Designing a minibinder against a DoxX family membrane protein

Let's begin with the surface the binder covers. Our target is a DoxX family membrane protein from Actinomycetes, and the patch in question is mostly helical, with some adjoining loops. It is lined with leucines, alanines and small polar side chains, interrupted by a few charges. Every structure we discuss is a computer model, and every effect on binding is predicted from those models rather than measured.

Here is the target: MIHPVKAAARLMLGSLFVMGGLNQLKDQTYTGGLLDEARQRYGLPEVAAPADLVRLNGAAMLTCGASLALGIAPRTSALALAALLQPTNVVGHAFWSMDDPRKAFVERNHFMSNVAISGGLLAVAAD

And here is the starting binder, 71 residues long: PPPRELFKSPDDLPRAIAAIFPLILKIDRRLDRDGFGGDPEQGRQDLKRDLIEAAAVINPDFGADIARLLA

Computed backbone of the complex, before any changes:
Amino acid sequence: MIHPVKAAARLMLGSLFVMGGLNQLKDQTYTGGLLDEARQRYGLPEVAAPADLVRLNGAAMLTCGASLALGIAPRTSALALAALLQPTNVVGHAFWSMDDPRKAFVERNHFMSNVAISGGLLAVAAD
Amino acid sequence: PPPRELFKSPDDLPRAIAAIFPLILKIDRRLDRDGFGGDPEQGRQDLKRDLIEAAAVINPDFGADIARLLA
């Protein structure tokens, strides 16, 4: 049975990740820098160049976001997007590591928005 | 050794998509079969294998790196 409200939710969620994926494929400089800082902070090995990891993440977000929007494997696409969003959120919105209280406040809001988006993705996956 | 370069040519993006989309479909088929209640160790080994195979589609040496990382 097609549920127009559920289809709208998939389109709204999917479009965010299509746009985010395309942005990461166009420009890796900012996100690649954040990724390398996080890698060093947590002592993780460098398995590929940071820019290439950003490109790979962008390709994954684009693919899974489009798949979710189109209703192709929506549960798995939503789970994959939720999984991709967690390191993106930690790398990009690490408000706990910021010295400027105003920047930390803004990034906490972005972080919590991504938590809410994750909730929407998980609701799709659980459906 | 220097980090592996994964994206050197215009063809590398279609190759990444060609690795990712079948991976999603394969995982989805497995989820349809087993739900969330399957054997956790078998699920882990299946996912490990799937990720290594997808990485190897992008670059065979990257597949080997991921296999080593997940060992």

Near the binder's N-terminus, a loop lays Leu6 and Phe7 against target Asp52. The first helix then brings Ile20, Phe21 and Ile24 onto the surface around target Thr63, and presents Asp28 and Asp32 to target Arg75. From the third helix, Phe62 reaches target Leu56. Each round alters the best design so far, which we'll call the parent sequence.

Round one introduces E5R and R44L, and the predicted verdict is an improved binder. Binder Glu5 only grazes target Asp52, whereas Arg5 forms a salt bridge with it, despite the nearby positive charge of target Arg55. Binder Phe7 also gains a backbone hydrogen bond to that aspartate. Position 44, in the second helix, has no lasting contact either way. The new charge pair is a likely explanation, though the substitutions arrive together. Both go forward.

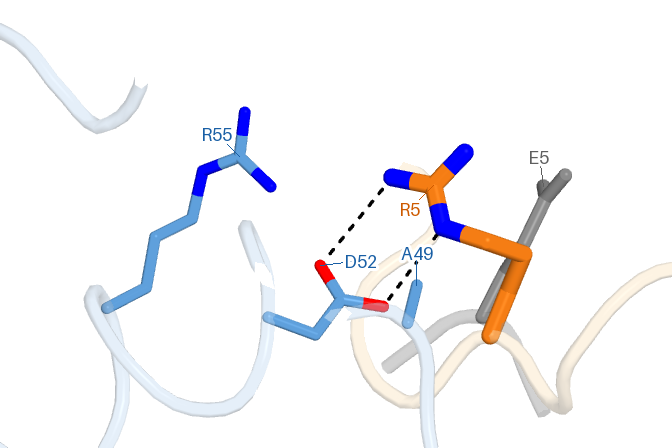
E5R beside target Ala49, Asp52 and Arg55, with the old side chain in gray, the new one in orange and target residues in blue. The close-ups each come from a single predicted structure, whose polar contacts are dashed; only those that persist from model to model count as bonds in the text.

Round two pairs D11E with F21M, which is computed to be unfavorable. In the binder's first helix, Phe21 touches target Thr63 and Ile72, and methionine keeps only the threonine. Position 11 stays off the interface. The lost hydrophobic contact may matter here, but we can't separate the two changes, and we keep neither.

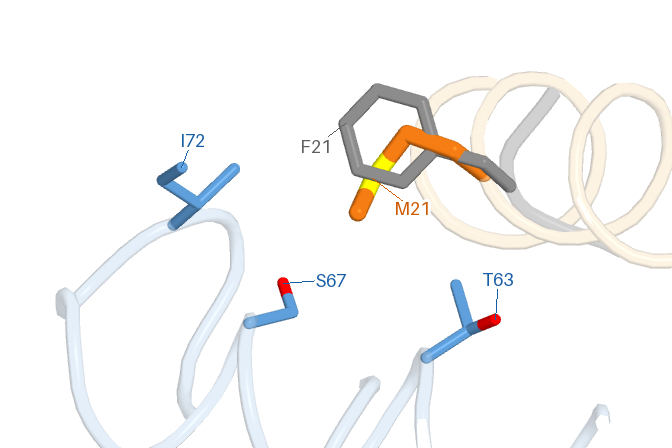
F21M with target Thr63, Ser67 and Ile72.

In round three, I20A and D28F enter the parent sequence, and predicted binding declines sharply. Binder Ile20 normally rests on target Ala59, Ala60 and Thr63, while binder Asp28 forms a salt bridge with target Arg75 and a hydrogen bond with Thr76. The variant can't be placed reliably. Presumably alanine leaves a gap, phenylalanine crowds a polar site, or both. The parent sequence stands.

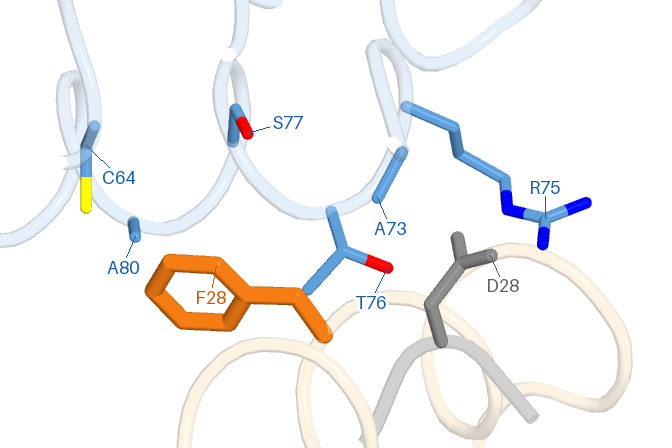
D28F, overlaid on the parent's pose, with target Ala73, Arg75 and Thr76.

Round four brings I24N and D32E, and the modelled interface is plausibly less stable. Binder Ile24 lies against target Cys64 and Thr76. Asparagine gives up the cysteine and hydrogen bonds to target Ser77 instead. Binder Glu32, although still acidic, loses the salt bridge to target Arg75. The new hydrogen bonds apparently don't repay those losses, and we drop the pair.

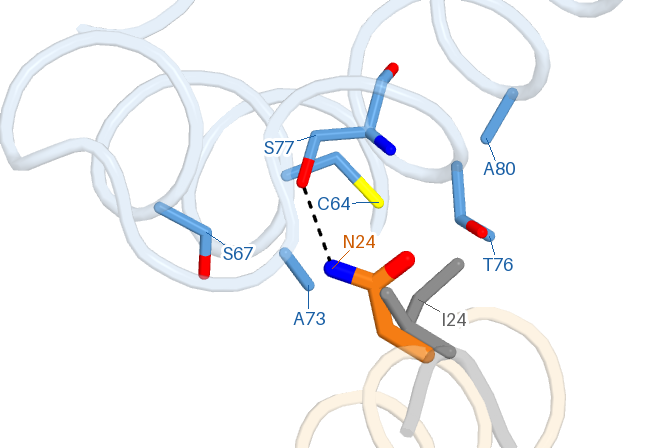
I24N among target residues including Cys64, Thr76 and Ser77.

Round five's variant, I17Y with D65P, is predicted to lower affinity greatly. Binder Ile17 just brushes target Thr63, while tyrosine reaches target Ala59 and Leu62. In the third helix, proline removes binder Asp65's faint contact with target Val47, and binder Phe62 shifts from target Leu56 to Ala48. Proline may distort that helix, or the tyrosine may be too bulky. Neither is retained.

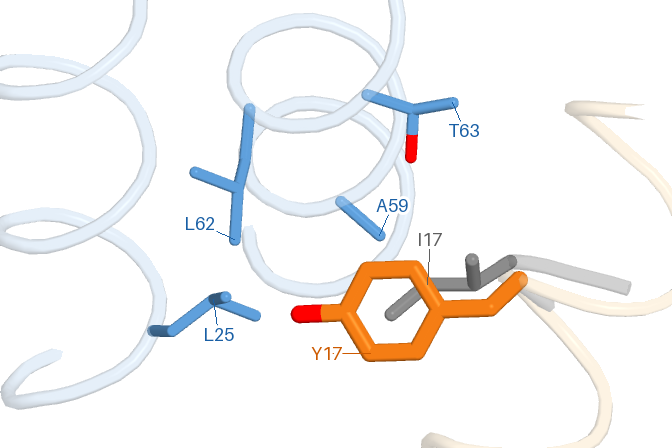
I17Y with target Leu25, Ala59, Leu62 and Thr63.

For round six we have R5E and D32N, and the computed verdict is an impaired binder. Two salt bridges disappear, one from binder position 5 to target Asp52, the other from binder position 32 to target Arg75. That fits our reading of round one without isolating the arginine, and the parent sequence stays.

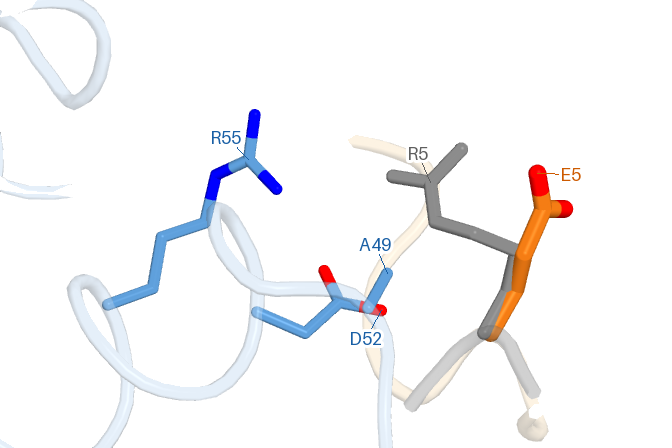
R5E beside target Ala49, Asp52 and Arg55.

Round seven combines R4E and F62Y, and the prediction is strongly unfavorable. In the parent, binder Arg4 shares a backbone hydrogen bond with target Ala49, and binder Phe62 leans on target Leu56. The variant yields no trustworthy arrangement, so we have no new contacts to read. A hydroxyl could be costly in a greasy site, or the charge reversal could unsettle the loop. We discard both.

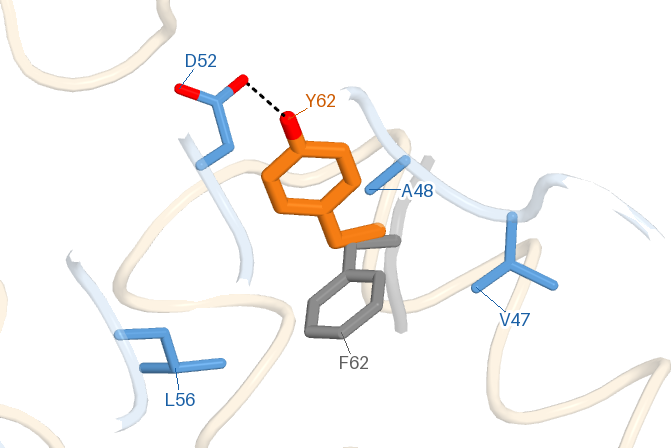
F62Y with target Val47, Ala48, Asp52 and Leu56.

When R4F and I24L go in for round eight, expected binding declines. Binder Phe4 keeps the backbone bond to target Ala49 and adds one to Val47. Binder Leu24 keeps target Cys64 and Thr76 and adds Ser77, while binder Phe36 loses touch with target Arg75. These contacts don't readily explain the decline, though leucine's different branching may fit less well. The parent sequence is unchanged.

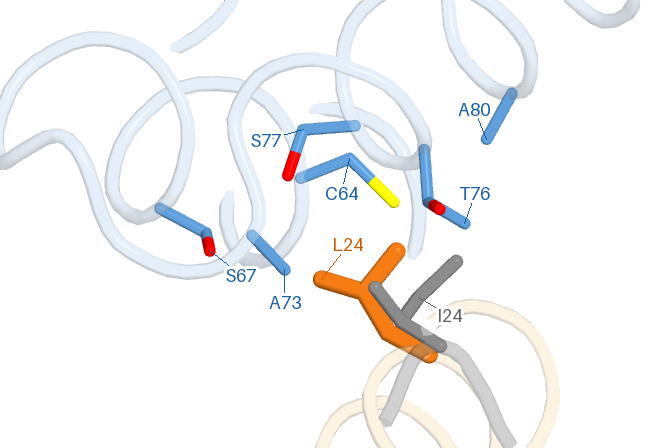
I24L among target residues including Cys64, Thr76 and Ser77.

After round nine's F21M and P22D, the modelled interface is plausibly more stable. Binder Met21 keeps target Thr63 and trades Ile72 for Ser67, and binder Phe62 and Asp65 both settle against target Val47. Position 22 has no persistent contact before or after. Remember that F21M lost ground in round two, so its partner seems to matter. Perhaps removing a proline lets the first helix sit better. Both substitutions join the parent sequence.

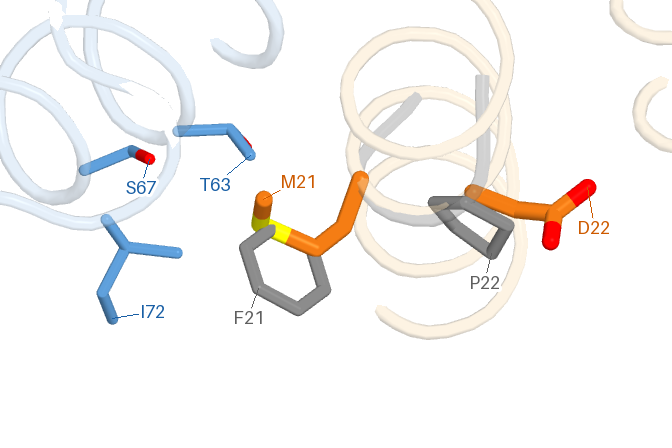
F21M and P22D with target Thr63, Ser67 and Ile72.

Round ten tries M21F and D32N, and the predicted verdict is a roughly equivalent binder. Binder Phe21 returns from target Ser67 to Ile72. Binder Asn32 holds target Arg75 by a hydrogen bond in place of a salt bridge, and binder Asp28 loses its own salt bridge and backbone bond there. Either neutral hydrogen bonding suffices in this setting, or the phenylalanine compensates. We stay with the parent sequence.

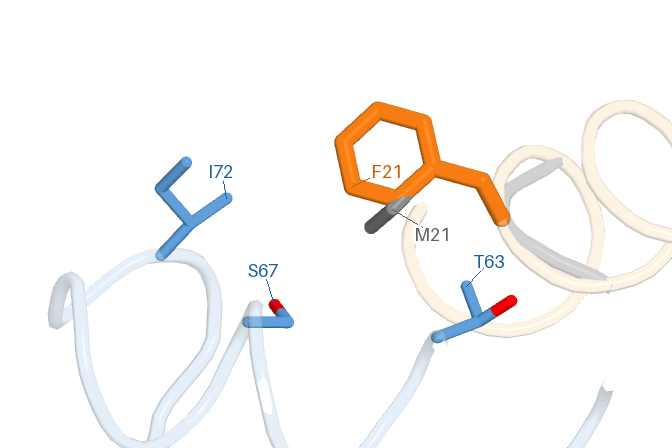
M21F with target Thr63, Ser67 and Ile72.

Round eleven, I24Y with F62I, is computed to be highly unfavorable. Binder Tyr24 spreads over target Thr63, Cys64, Ser67 and Ala73, hydrogen bonding to the serine, but leaves Thr76. Binder Ile62 loses target Leu56 and only skims Val47. The tyrosine may be too large to seat the helix properly, and isoleucine may lack the reach of the ring it replaces. Both are set aside.

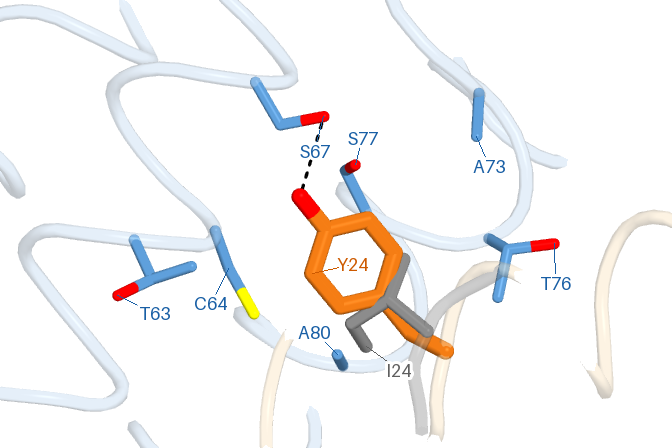
I24Y among target residues including Thr63, Cys64, Ser67 and Ala73.

With I20P and I27P in round twelve, predicted binding falls steeply. These binder isoleucines normally cover target Ala59, Ala60, Thr63 and Thr76, and the variant finds no convincing position on the target. Proline lacks the backbone hydrogen that a helix relies on, so two of them probably disrupt the main contact helix. Neither goes forward.

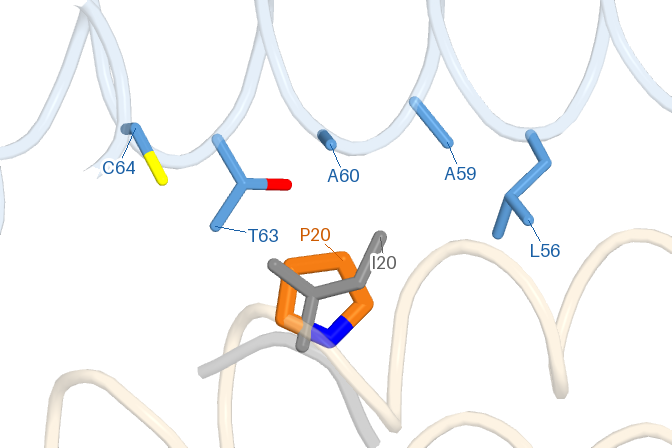
I20P facing target residues including Ala59, Ala60 and Thr63.

Round thirteen makes R4W and M21L, and the modelled interface is plausibly about as stable as before. Binder Trp4 rests on target Ala48 and gives up the backbone bond to Ala49, as the surrounding loop reshuffles its contacts. Binder Leu21 loses target Ser67 and hardly reaches Thr63. Both positions seem fairly tolerant, unless opposing effects cancel. We keep the parent sequence.

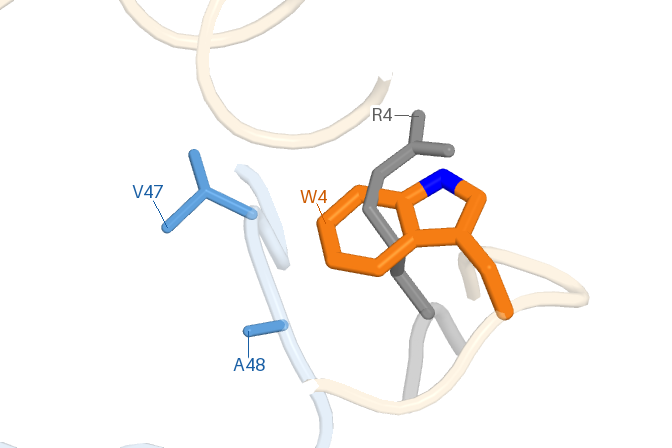
R4W beside target Val47 and Ala48.

Round fourteen's variant, I17N with I20F, is predicted to be affinity-lowering. Binder Asn17 turns a glancing contact with target Thr63 into a hydrogen bond, and binder Phe20 adds target Leu56 to the isoleucine's contacts. Meanwhile, binder Phe62 and Asp65 come away from target Val47. The larger ring may displace the third helix, or burying asparagine may cost more than its bond returns. We leave this pair behind.

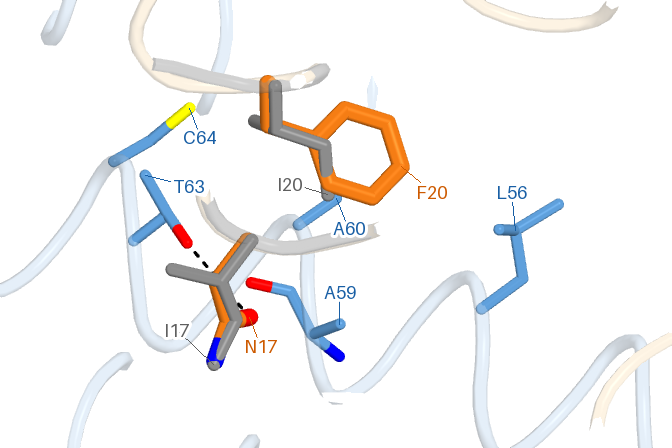
I20F and I17N with target Leu56, Ala59, Ala60, Thr63 and Cys64.

Round fifteen introduces S9K and N59D, and the computed verdict is an improved binder. Both positions lie in binder loops, and neither engages the target consistently before or after, so contacts don't explain the gain. An effect on loop shape or electrostatics is possible. Both substitutions are carried forward.

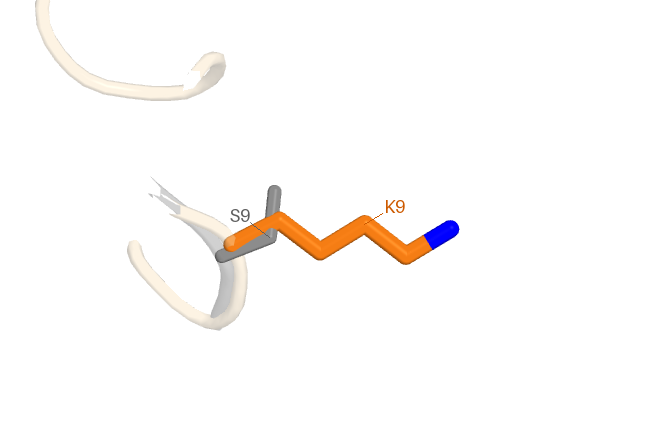
S9K, with no target residue near enough to be drawn.

Round sixteen pairs F7Y with D32P, and the prediction is very unfavorable. Binder Phe7 normally nestles against target Asp52, Arg55 and Leu56, and binder Asp32 pairs with target Arg75. No dependable model of this complex emerges. The added hydroxyl may not fit, and proline both removes a charge and may strain the helix. The parent sequence remains.

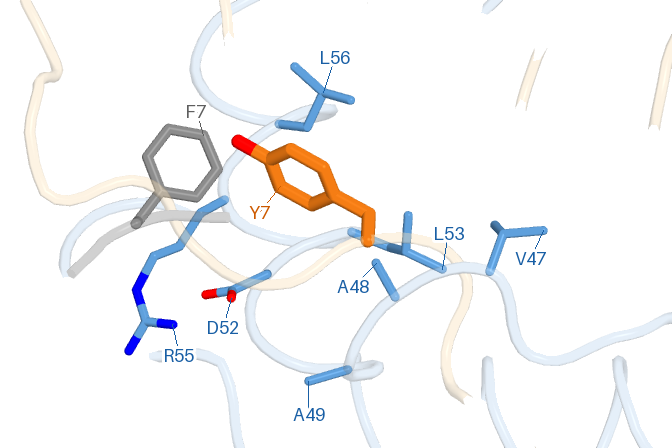
F7Y, overlaid on the parent's pose, with target residues including Asp52, Arg55 and Leu56.

So the best design overall comes from round fifteen, carrying E5R, S9K, F21M, P22D, R44L and N59D. It is predicted to be far better than the start, and its interface is modelled with confidence.

Here is its sequence: PPPRRLFKKPDDLPRAIAAIMDLILKIDRRLDRDGFGGDPEQGLQDLKRDLIEAAAVIDPDFGADIARLLA

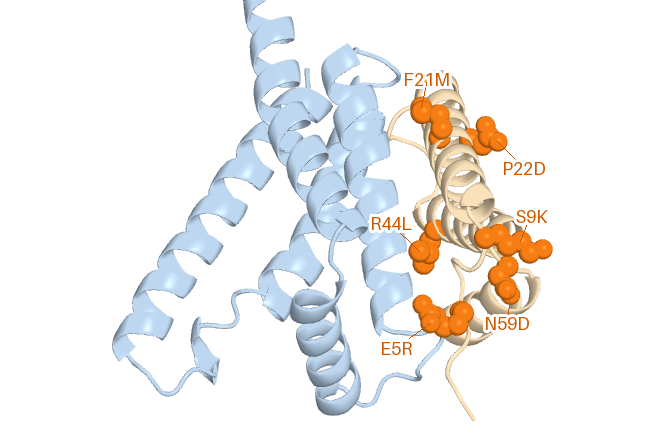
The whole final complex, with the target in pale blue, the binder in pale orange and the side chains that differ from the start as orange spheres.

What, then, does this target want? The predictions favor a hydrophobic center of moderate size, with binder Ile20 over target Ala59, Ala60 and Thr63, and binder Ile24 and Ile27 against target Thr76. They favor phenylalanine at binder positions 7 and 62, both meeting target Leu56. On the flanks they favor complementary charges: binder Arg5 for target Asp52, and binder Asp28 and Asp32 for target Arg75, although asparagine at 32 is tolerated in one setting. Binder positions 4 and 21 appear more forgiving, depending on what changes with them, and positions off the interface are worth exploring too.

Because the substitutions come in pairs, the warnings are inferences. Still, the predictions argue against new prolines in the binder's helices, against shrinking or enlarging Ile20, against replacing Ile24, and against adding hydroxyls to Phe7 or Phe62. Several variants add contacts and still fall behind, so what the models seem to favor here is a side chain that fits its site while leaving the rest of the interface in place.